The target is acylphosphatase from Secundilactobacillus.

Target sequence (residues cited without a prefix): MSAYQLTVYGRVQGVGFRWSTLRLATEMKMAGTVKNLLDGSVQIVIEGPEEKIAVFIEKLEHNLTPFAKVSSIDKQPIPNQNLTDFQIID

Starting antibody Fv (heavy chain H: and light chain L:, each numbered sequentially): VH: QVHLEESGGGLVKPGGSLRLSCVASGFTFSSDAMSWIRQAPGKGLEWLSYINEDGSYTSNADSMKGRFTISRDNARSSLYLQVHSLRVEDTAVYYCARPGEDEDELFLALLHWGQGTLVTVSS VL: QSALTQPPSASGTPGQRVTISCSGSSSNVGIEDVHWYQQLPGTAPKLLIYSDSRRPSGVPDRFSGSRSGTSASLAISGLRSEDEADYYCAAFDVISETRVFGTGTKVTVL

Computed backbone of the complex, before any changes:
Amino acid sequence: MSAYQLTVYGRVQGVGFRWSTLRLATEMKMAGTVKNLLDGSVQIVIEGPEEKIAVFIEKLEHNLTPFAKVSSIDKQPIPNQNLTDFQIID
Amino acid sequence: QVHLEESGGGLVKPGGSLRLSCVASGFTFSSDAMSWIRQAPGKGLEWLSYINEDGSYTSNADSMKGRFTISRDNARSSLYLQVHSLRVEDTAVYYCARPGEDEDELFLALLHWGQGTLVTVSS
Amino acid sequence: QSALTQPPSASGTPGQRVTISCSGSSSNVGIEDVHWYQQLPGTAPKLLIYSDSRRPSGVPDRFSGSRSGTSASLAISGLRSEDEADYYCAAFDVISETRVFGTGTKVTVL
Repeated sequence: MSAYQLTVYGRVQGVGFRWSTLRLATEMKMAGTVKNLLDGSVQIVIEGPEEKIAVFIEKLEHNLTPFAKVSSIDKQPIPNQNLTDFQIID
Repeated sequence: QVHLEESGGGLVKPGGSLRLSCVASGFTFSSDAMSWIRQAPGKGLEWLSYINEDGSYTSNADSMKGRFTISRDNARSSLYLQVHSLRVEDTAVYYCARPGEDEDELFLALLHWGQGTLVTVSS
Repeated sequence: QSALTQPPSASGTPGQRVTISCSGSSSNVGIEDVHWYQQLPGTAPKLLIYSDSRRPSGVPDRFSGSRSGTSASLAISGLRSEDEADYYCAAFDVISETRVFGTGTKVTVL
């Protein structure tokens, strides 16, 4: 079980990206959070096996929603948070 | 110095068709998604349709499905709206609009608007 | 397709503060940022406020916005005769995957 903080840059606010991220994480049965940052990026905390996290990131970069356009994702390891669900937070 | 110029409006009878155009300048047209919005006389704004940067994805408001087709020609910096089976209630000013997509405008919705083209549907 | 609800009109005298409400739902205003447009008579709409509270270059700071819960508000302080216009809120709706506008508010300066 690993945990990462992802910072997602691009056209990712105001286009349903957080909602689509919640749907993806729920479908993949992964725990975490997603929120908008003031600089226009989206911050995601994601927990799970390394292989599942890699698939999750690949899906974020491609085909998550037709209205969003991901330019880059910064990935930072963090300690496990022992989260039980995935939530949109403020 | 972003400029959007709509054209192709005019008087048309119910059941008729028009092709609206929007010519863009002052930015890299192929890098931006585009929208059409309309406003009936004395009424509010209504979003009609959206097209992404390369035209691979389009969507229309539910009330307009099957009658309106959005397209773009990136080589000519032009956006189009083909309107069919026109009704009197389609009488409106039609606007094209550009959302801001550069780093400084990531939060902007519809930053640049044209001045509109009037479509009048009347017998 | 649902619209965001705004009062049809608001009025004030020069120098007063006028507020305009925008009521949405959990699938739009409750989760996505709200933008505001000003439309002066006979002109195209202009972006007035974006991302709830930010002003584009050239918009005076007497225009301010906020969002809380499923509602948003535009405030015009120091009302001036040139503020007489129609005002629209807008947000993305995540369920319908469309942009929705408010019903519009005509501001009259008395």

All structures and effects on binding described here are computed estimates that remain untested by experiment.

## Mutant 1: H:57 and L:31

This mutant has asparagine in place of H:Tyr57 (CDR-H2), which rests on Pro66 and Phe67, and phenylalanine in place of L:Ile31 (CDR-L1), which touches Trp19 and Ile88. The binder ends up with much better predicted binding and becomes the parent sequence. H:Asn57 stays against Pro66 and hydrogen-bonds to Asn63. L:Phe31 keeps the old contacts, including a backbone hydrogen bond to Arg18, and also lies against that arginine, a favorable partner for aromatic rings. L:Glu97 gains a salt bridge with Arg23. Either substitution could be responsible.

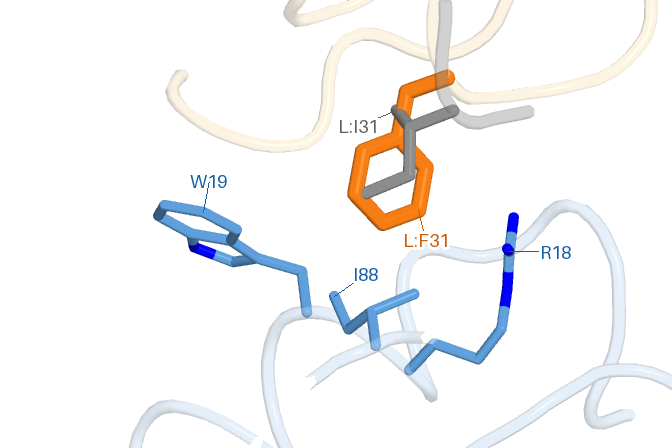
Phenylalanine in place of L:Ile31 near Arg18, Trp19 and Ile88, with the old side chain gray, the new one orange and target residues blue. The close-ups each come from a single predicted structure, whose polar contacts are dashed; the discussion ignores those that don't recur across predictions.

## Mutant 2: H:50 and H:107

Tryptophan goes in place of H:Tyr50 (CDR-H2), which hydrogen-bonds to Arg11 and contacts Pro66 and Phe67, and isoleucine in place of H:Phe107 (CDR-H3), which lies against Arg11. Compared with the parent sequence, the pair is predicted to reduce affinity. H:Trp50 keeps only the nonpolar contacts, and H:Ile107 has no lasting contact. Both loosen the hold on Arg11, a plausible cause.

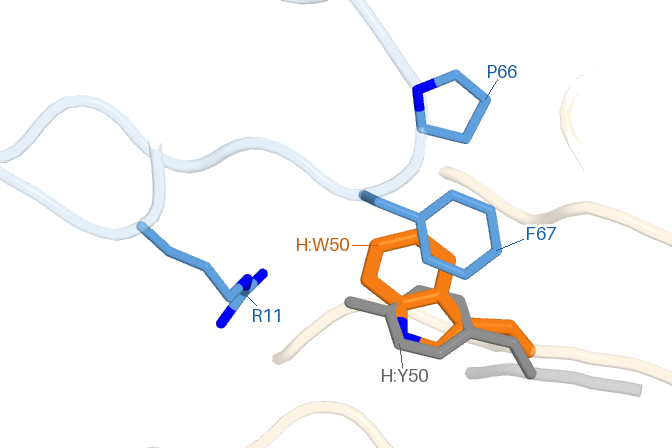
Tryptophan in place of H:Tyr50, with Arg11, Pro66 and Phe67.

## Mutant 3: H:33 and H:59

Serine goes in place of H:Ala33 (CDR-H1), which is clear of the target, and proline in place of H:Ser59 (CDR-H2), which touches Pro66 and Phe67. Predicted binding resembles that of the parent sequence, which is retained. H:Ser33 stays clear and H:Pro59 touches the same pair, so the H:59 hydroxyl seems dispensable.

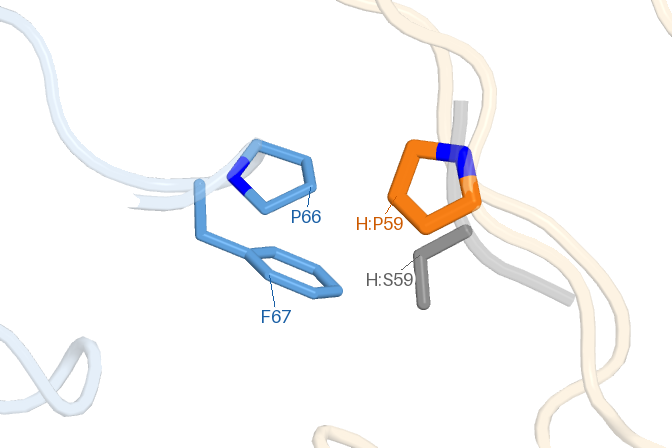
Proline in place of H:Ser59, beside Pro66 and Phe67.

## Mutant 4: H:33, H:53 and L:31

Here valine goes in place of H:Ala33, aspartate in place of H:Glu53 (CDR-H2), a salt-bridge partner of Arg11, and tyrosine in place of L:Phe31, which contacts Arg18, Trp19 and Ile88. The expected effect on affinity is severely detrimental. The complex cannot be modeled reliably, so contacts offer no explanation. The shorter acid might fall short of Arg11, but that is conjecture.

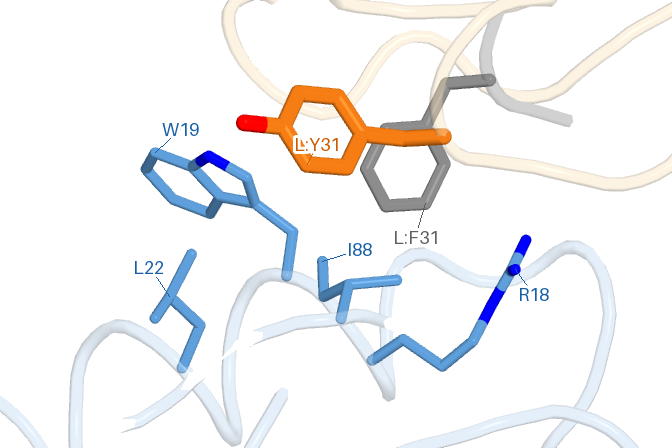
Tyrosine in place of L:Phe31, with Arg18, Trp19, Leu22 and Ile88.

## Mutant 5: H:105, L:31 and L:97

This mutant has aspartate in place of H:Glu105 (CDR-H3), which does not engage the target, glutamate in place of L:Phe31, beside Arg18, Trp19 and Ile88, and phenylalanine in place of L:Glu97 (CDR-L3), which pairs with Arg23. The binder ends up binding worse in the prediction. H:Asp105 remains unengaged. L:Glu31 forms a salt bridge with Arg18 and a hydrogen bond to Trp19 but leaves Ile88, while L:Phe97 trades Arg23 for Thr65. The new polar contacts apparently cannot repay these losses.

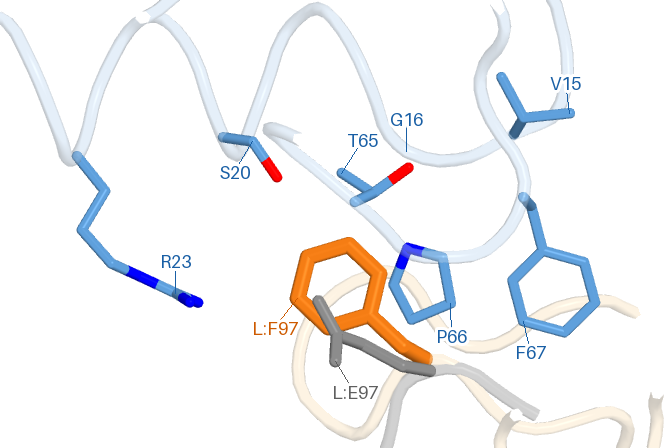
Phenylalanine in place of L:Glu97, with nearby residues including Arg23, Thr65 and Pro66.

## Mutant 6: H:107, L:92 and L:95

Tyrosine goes in place of H:Phe107, against Arg11. In CDR-L3, leucine goes in place of both L:Phe92, which touches Val15, Gly16 and Phe67, and L:Ile95, which has no stable contact. The combination is predicted to enhance affinity greatly and becomes the parent sequence. H:Tyr107 stays on Arg11, L:Leu92 keeps Val15 and Phe67, and L:Leu95 reaches Trp19. L:Glu32 also gains a hydrogen bond to the Val15 backbone. A closer nonpolar fit may help, though no substitution can be credited alone.

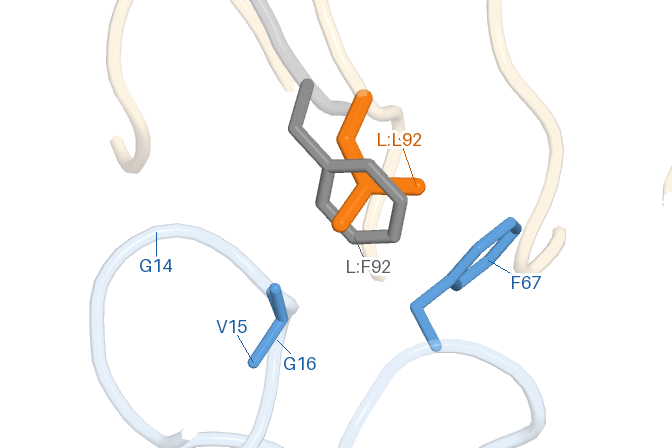
Leucine in place of L:Phe92, with Gly14, Val15, Gly16 and Phe67.

## Mutant 7: L:32 and L:99

Tyrosine goes in place of L:Glu32 (CDR-L1), which hydrogen-bonds to the backbone of Gly14, Val15 and Gly16 and forms a salt bridge with Arg18. Methionine goes in place of L:Arg99 (CDR-L3), which grazes Phe67. Predicted binding trails far behind that of the parent sequence. L:Tyr32 lies against the glycines but, of those polar contacts, keeps only Gly16, and L:Met99 loses touch. Backbone amides beside an arginine make a natural site for an anion, which tyrosine probably fills poorly.

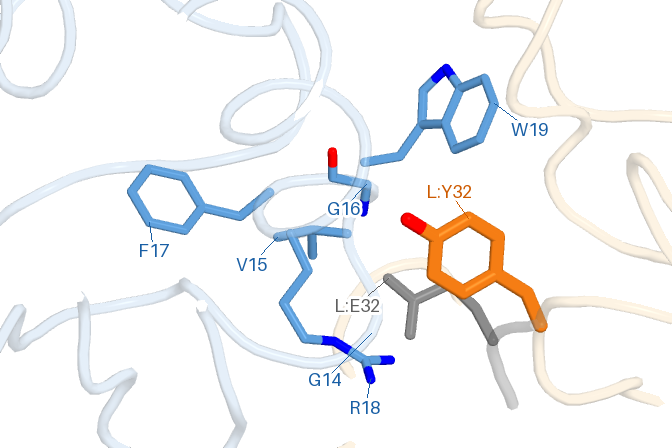
Tyrosine in place of L:Glu32, beside Gly14 through Trp19.

## Mutant 8: H:107, L:31 and L:99

This mutant has proline in place of H:Tyr107, against Arg11, valine in place of L:Phe31, against Arg18, Trp19 and Ile88, and tryptophan in place of L:Arg99, at the edge of Phe67. The expected effect on affinity is detrimental. H:Pro107 touches Arg11 and Val15, L:Trp99 finds no partner, and L:Val31 keeps only its backbone hydrogen bond to Arg18. Valine may be too short for this patch.

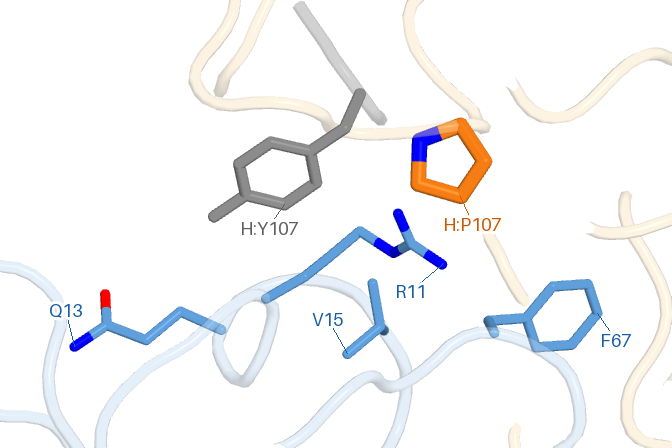
Proline in place of H:Tyr107, with Arg11, Gln13, Val15 and Phe67.

## Mutant 9: H:105 and H:108

In CDR-H3, tyrosine goes in place of the unengaged H:Glu105, and glutamine in place of H:Leu108, which touches Gly14. The binder ends up with better predicted binding and becomes the parent sequence. H:Tyr105 settles against Gln13 and Gly40 and hydrogen-bonds to the Leu38 and Gly40 backbone. H:Gln108 keeps Gly14 and bonds to the Gln13 backbone, while H:Tyr107 gains backbone partners in Val12 and Gln13. The loop appears to benefit from covering new surface and satisfying exposed backbone groups.

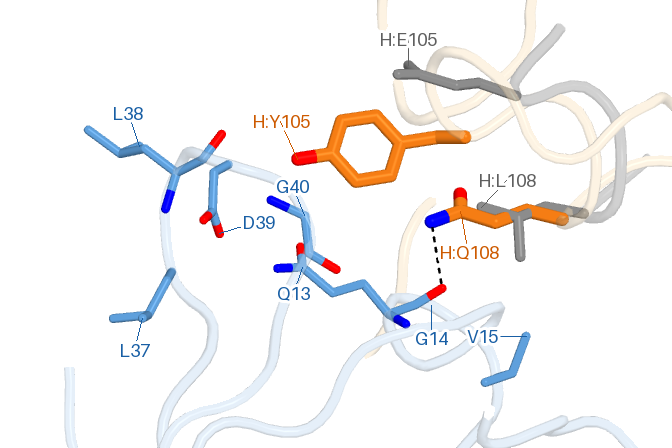
Tyrosine in place of H:Glu105 and glutamine in place of H:Leu108, near Gln13 through Val15 and Leu37 through Gly40.

## Mutant 10: H:57, H:105 and H:107

Tyrosine goes in place of H:Asn57, on Pro66; isoleucine in place of H:Tyr105, on Gln13 and Gly40; and phenylalanine in place of H:Tyr107, which bonds to the Val12 and Gln13 backbone. Compared with the parent sequence, these are predicted to reduce affinity sharply. H:Tyr57 adds contact with Asn63, but H:Ile105 disengages, H:Phe107 keeps its packing without the hydrogen bonds, and H:Asp102 loses its salt bridge with Arg11. A weakened CDR-H3 grip is the likely cause.

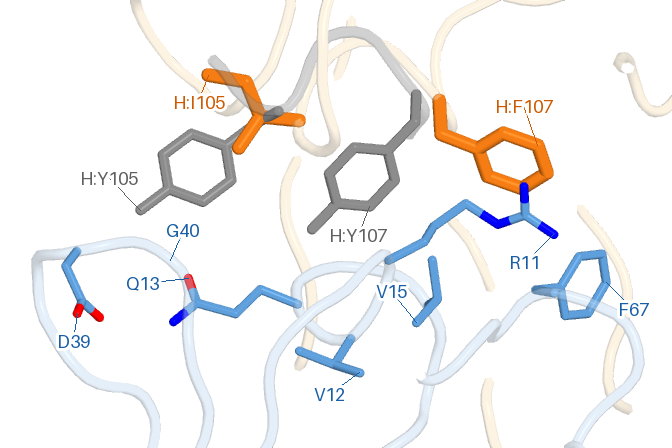
Phenylalanine in place of H:Tyr107 and isoleucine in place of H:Tyr105, with residues including Arg11, Val12, Gln13 and Gly40.

## Mutant 11: H:59 and H:105

Lysine goes in place of H:Ser59, beside Pro66 and Phe67, and phenylalanine in place of H:Tyr105, which bonds to the Leu38 and Gly40 backbone. Predicted binding resembles that of the parent sequence, which stays. H:Lys59 keeps only Pro66. H:Phe105 loses the hydrogen bonds but still covers Gln13 and Gly40, suggesting that the ring matters more than its hydroxyl.

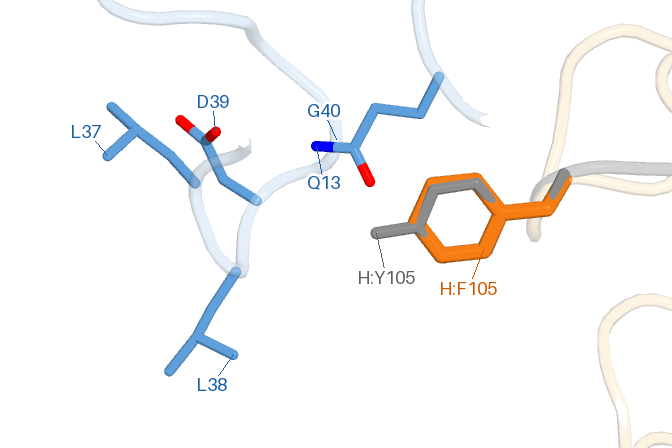
Phenylalanine in place of H:Tyr105, near Gln13 and Leu37 through Gly40.

## Mutant 12: H:56 and L:32

This mutant has tyrosine in place of H:Ser56 (CDR-H2), which brushes Asn63, and histidine in place of L:Glu32, which engages Arg18 and the Val15 and Gly16 backbone. The expected effect on affinity is strongly detrimental. H:Tyr56 makes no lasting contact. L:His32 touches Gly14 and bonds to Gly16 but loses Val15 and the salt bridge, again pointing to a need for negative charge.

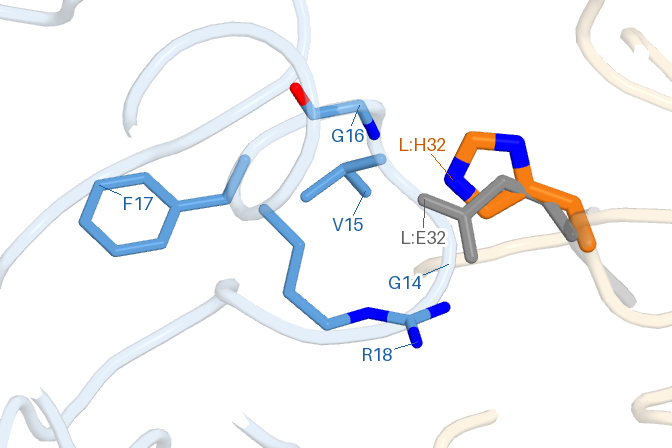
Histidine in place of L:Glu32, beside Gly14 through Arg18.

## Mutant 13: H:53, H:105 and L:94

Tyrosine goes in place of H:Glu53, paired with Arg11; aspartate in place of H:Tyr105, on Gln13 and Gly40; and alanine in place of L:Val94 (CDR-L3), on Trp19. The binder ends up with far worse predicted binding. L:Ala94 still touches Trp19, but H:Tyr53 lies against Lys69 instead of pairing with Arg11, and H:Asp105 only skims Gln13. Losing both a salt bridge and an aromatic contact probably explains the drop.

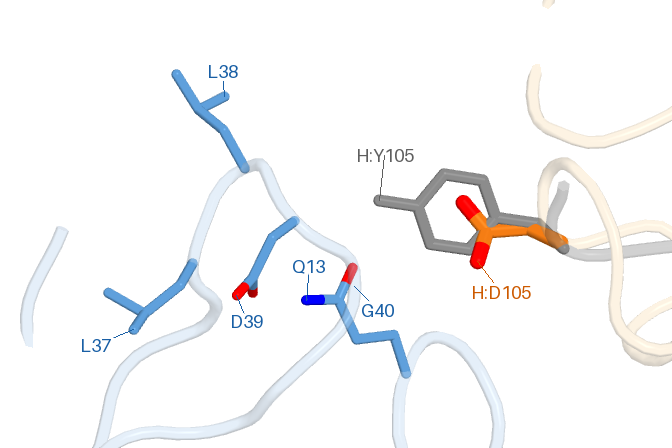
Aspartate in place of H:Tyr105, near Gln13 and Leu37 through Gly40.

## Mutant 14: H:31 and H:56

Alanine goes in place of H:Ser31 (CDR-H1), and histidine in place of H:Ser56; the serines just reach Arg11 and Asn63, respectively. The pair is predicted to preserve affinity and is not carried forward. Neither new residue holds a contact, so both positions seem peripheral.

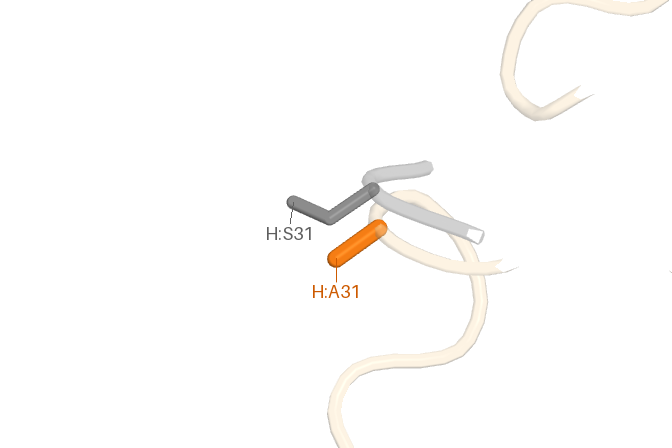
Alanine in place of H:Ser31, with no target residue close enough to draw.

## Mutant 15: H:31, H:59 and L:99

Histidine goes in place of H:Ser31, at the edge of Arg11; lysine in place of H:Ser59, on Pro66 and Phe67; and glutamine in place of L:Arg99, now resting on Phe67. Predicted binding trails that of the parent sequence. H:His31 makes no contact, H:Lys59 keeps both partners, and L:Gln99 only grazes Phe67. H:Tyr50 also leaves Pro66 and bonds to Arg11. Since lysine was tolerated in mutant 11, poorer packing around Pro66 and Phe67 may stem from the other substitutions.

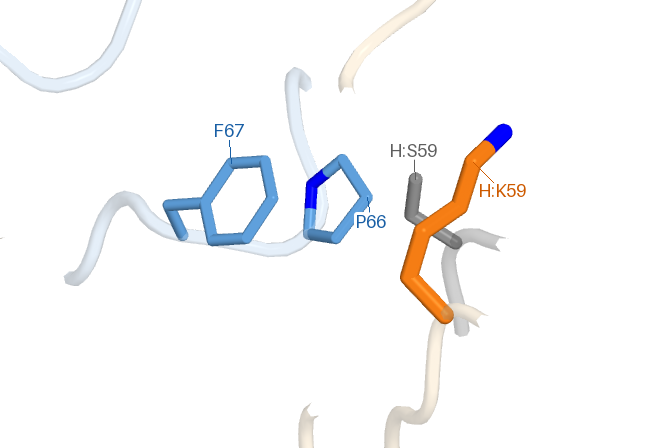
Lysine in place of H:Ser59, beside Pro66 and Phe67.

## Mutant 16: L:32 and L:94

Glutamine goes in place of L:Glu32, which engages Gly14 through Gly16 and Arg18, and asparagine in place of L:Val94, on Trp19. The expected effect on affinity is detrimental. L:Asn94 still touches Trp19, but L:Gln32 makes only a hydrogen bond to Arg18. Glutamine has nearly the shape of glutamate, so the missing charge is the likeliest explanation.

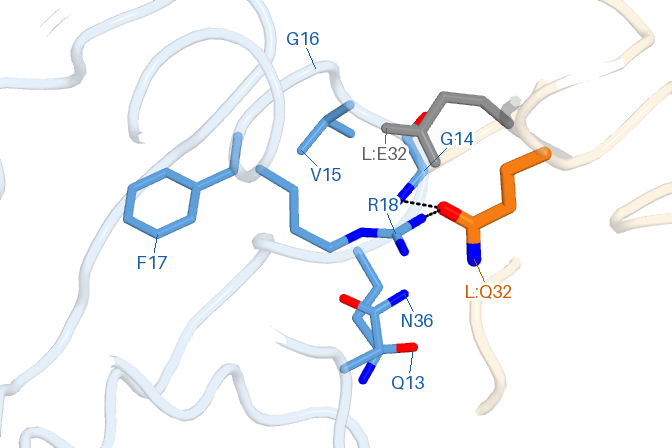
Glutamine in place of L:Glu32, with Gln13 through Arg18 and Asn36.

## Mutant 17: H:31 and L:31

Isoleucine goes in place of H:Ser31, at the edge of Arg11, and methionine in place of L:Phe31, against Arg18, Trp19 and Ile88. The binder ends up with predicted binding about the same as before, and the parent sequence stays. H:Ile31 remains marginal. L:Met31 keeps Ile88 and the backbone bond to Arg18 while giving up the other packing, so a long nonpolar side chain may suffice here.

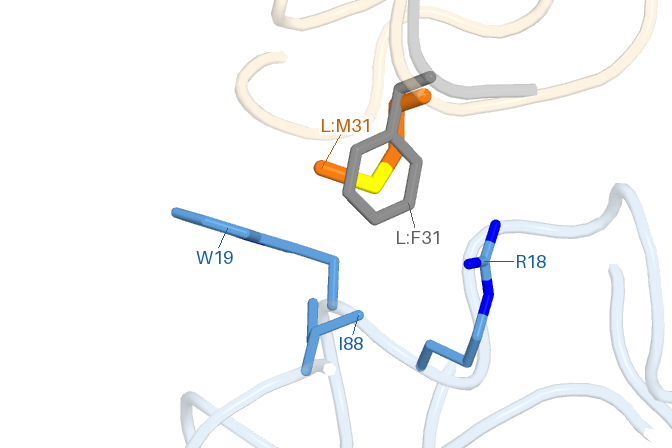
Methionine in place of L:Phe31, with Arg18, Trp19 and Ile88.

## What the target favors

The best design is mutant 9, which also carries the substitutions of mutants 1 and 6 and is predicted to bind far better than the starting antibody.

Final sequence: VH: QVHLEESGGGLVKPGGSLRLSCVASGFTFSSDAMSWIRQAPGKGLEWLSYINEDGSNTSNADSMKGRFTISRDNARSSLYLQVHSLRVEDTAVYYCARPGEDEDYLYQALLHWGQGTLVTVSS VL: QSALTQPPSASGTPGQRVTISCSGSSSNVGFEDVHWYQQLPGTAPKLLIYSDSRRPSGVPDRFSGSRSGTSASLAISGLRSEDEADYYCAALDVLSETRVFGTGTKVTVL

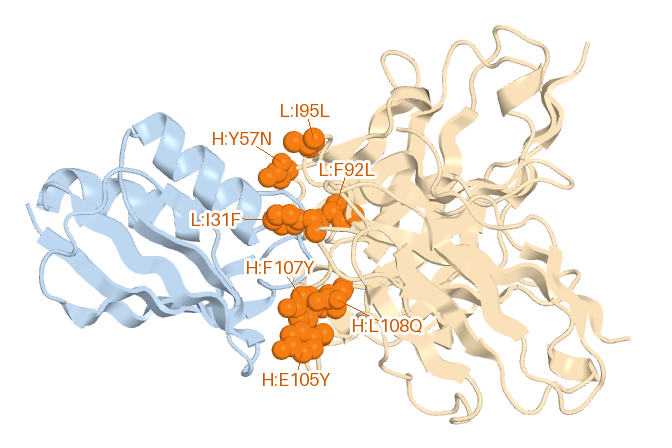
The final complex, with the target pale blue, the binder pale orange and side chains that differ from the start shown as orange spheres.

The predictions favor glutamate at L:32, facing Arg18 and the backbone around Val15 and Gly16. They favor surrounding Arg11 with the acids H:Glu53 and H:Asp102 and the ring of H:Tyr107, which joins H:Gln108 in hydrogen-bonding to the neighboring target backbone. An aromatic ring suits H:105, over Gln13 and Gly40.

Phenylalanine or methionine at L:31 reaches Ile88, while nonpolar L:Val94 and L:Leu95 cover Trp19 and L:Glu97 pairs with Arg23. H:Tyr50, H:Asn57, L:Leu92 and L:Arg99 help enclose Pro66 and Phe67. H:31, H:56 and H:59 appear more permissive.

The predictions argue against removing the charge at L:32, replacing H:Glu53 or L:Arg99, losing the ring at H:105 or H:107, and placing a short or acidic residue at L:31. Because every mutant combines substitutions, these preferences for individual positions remain inferences.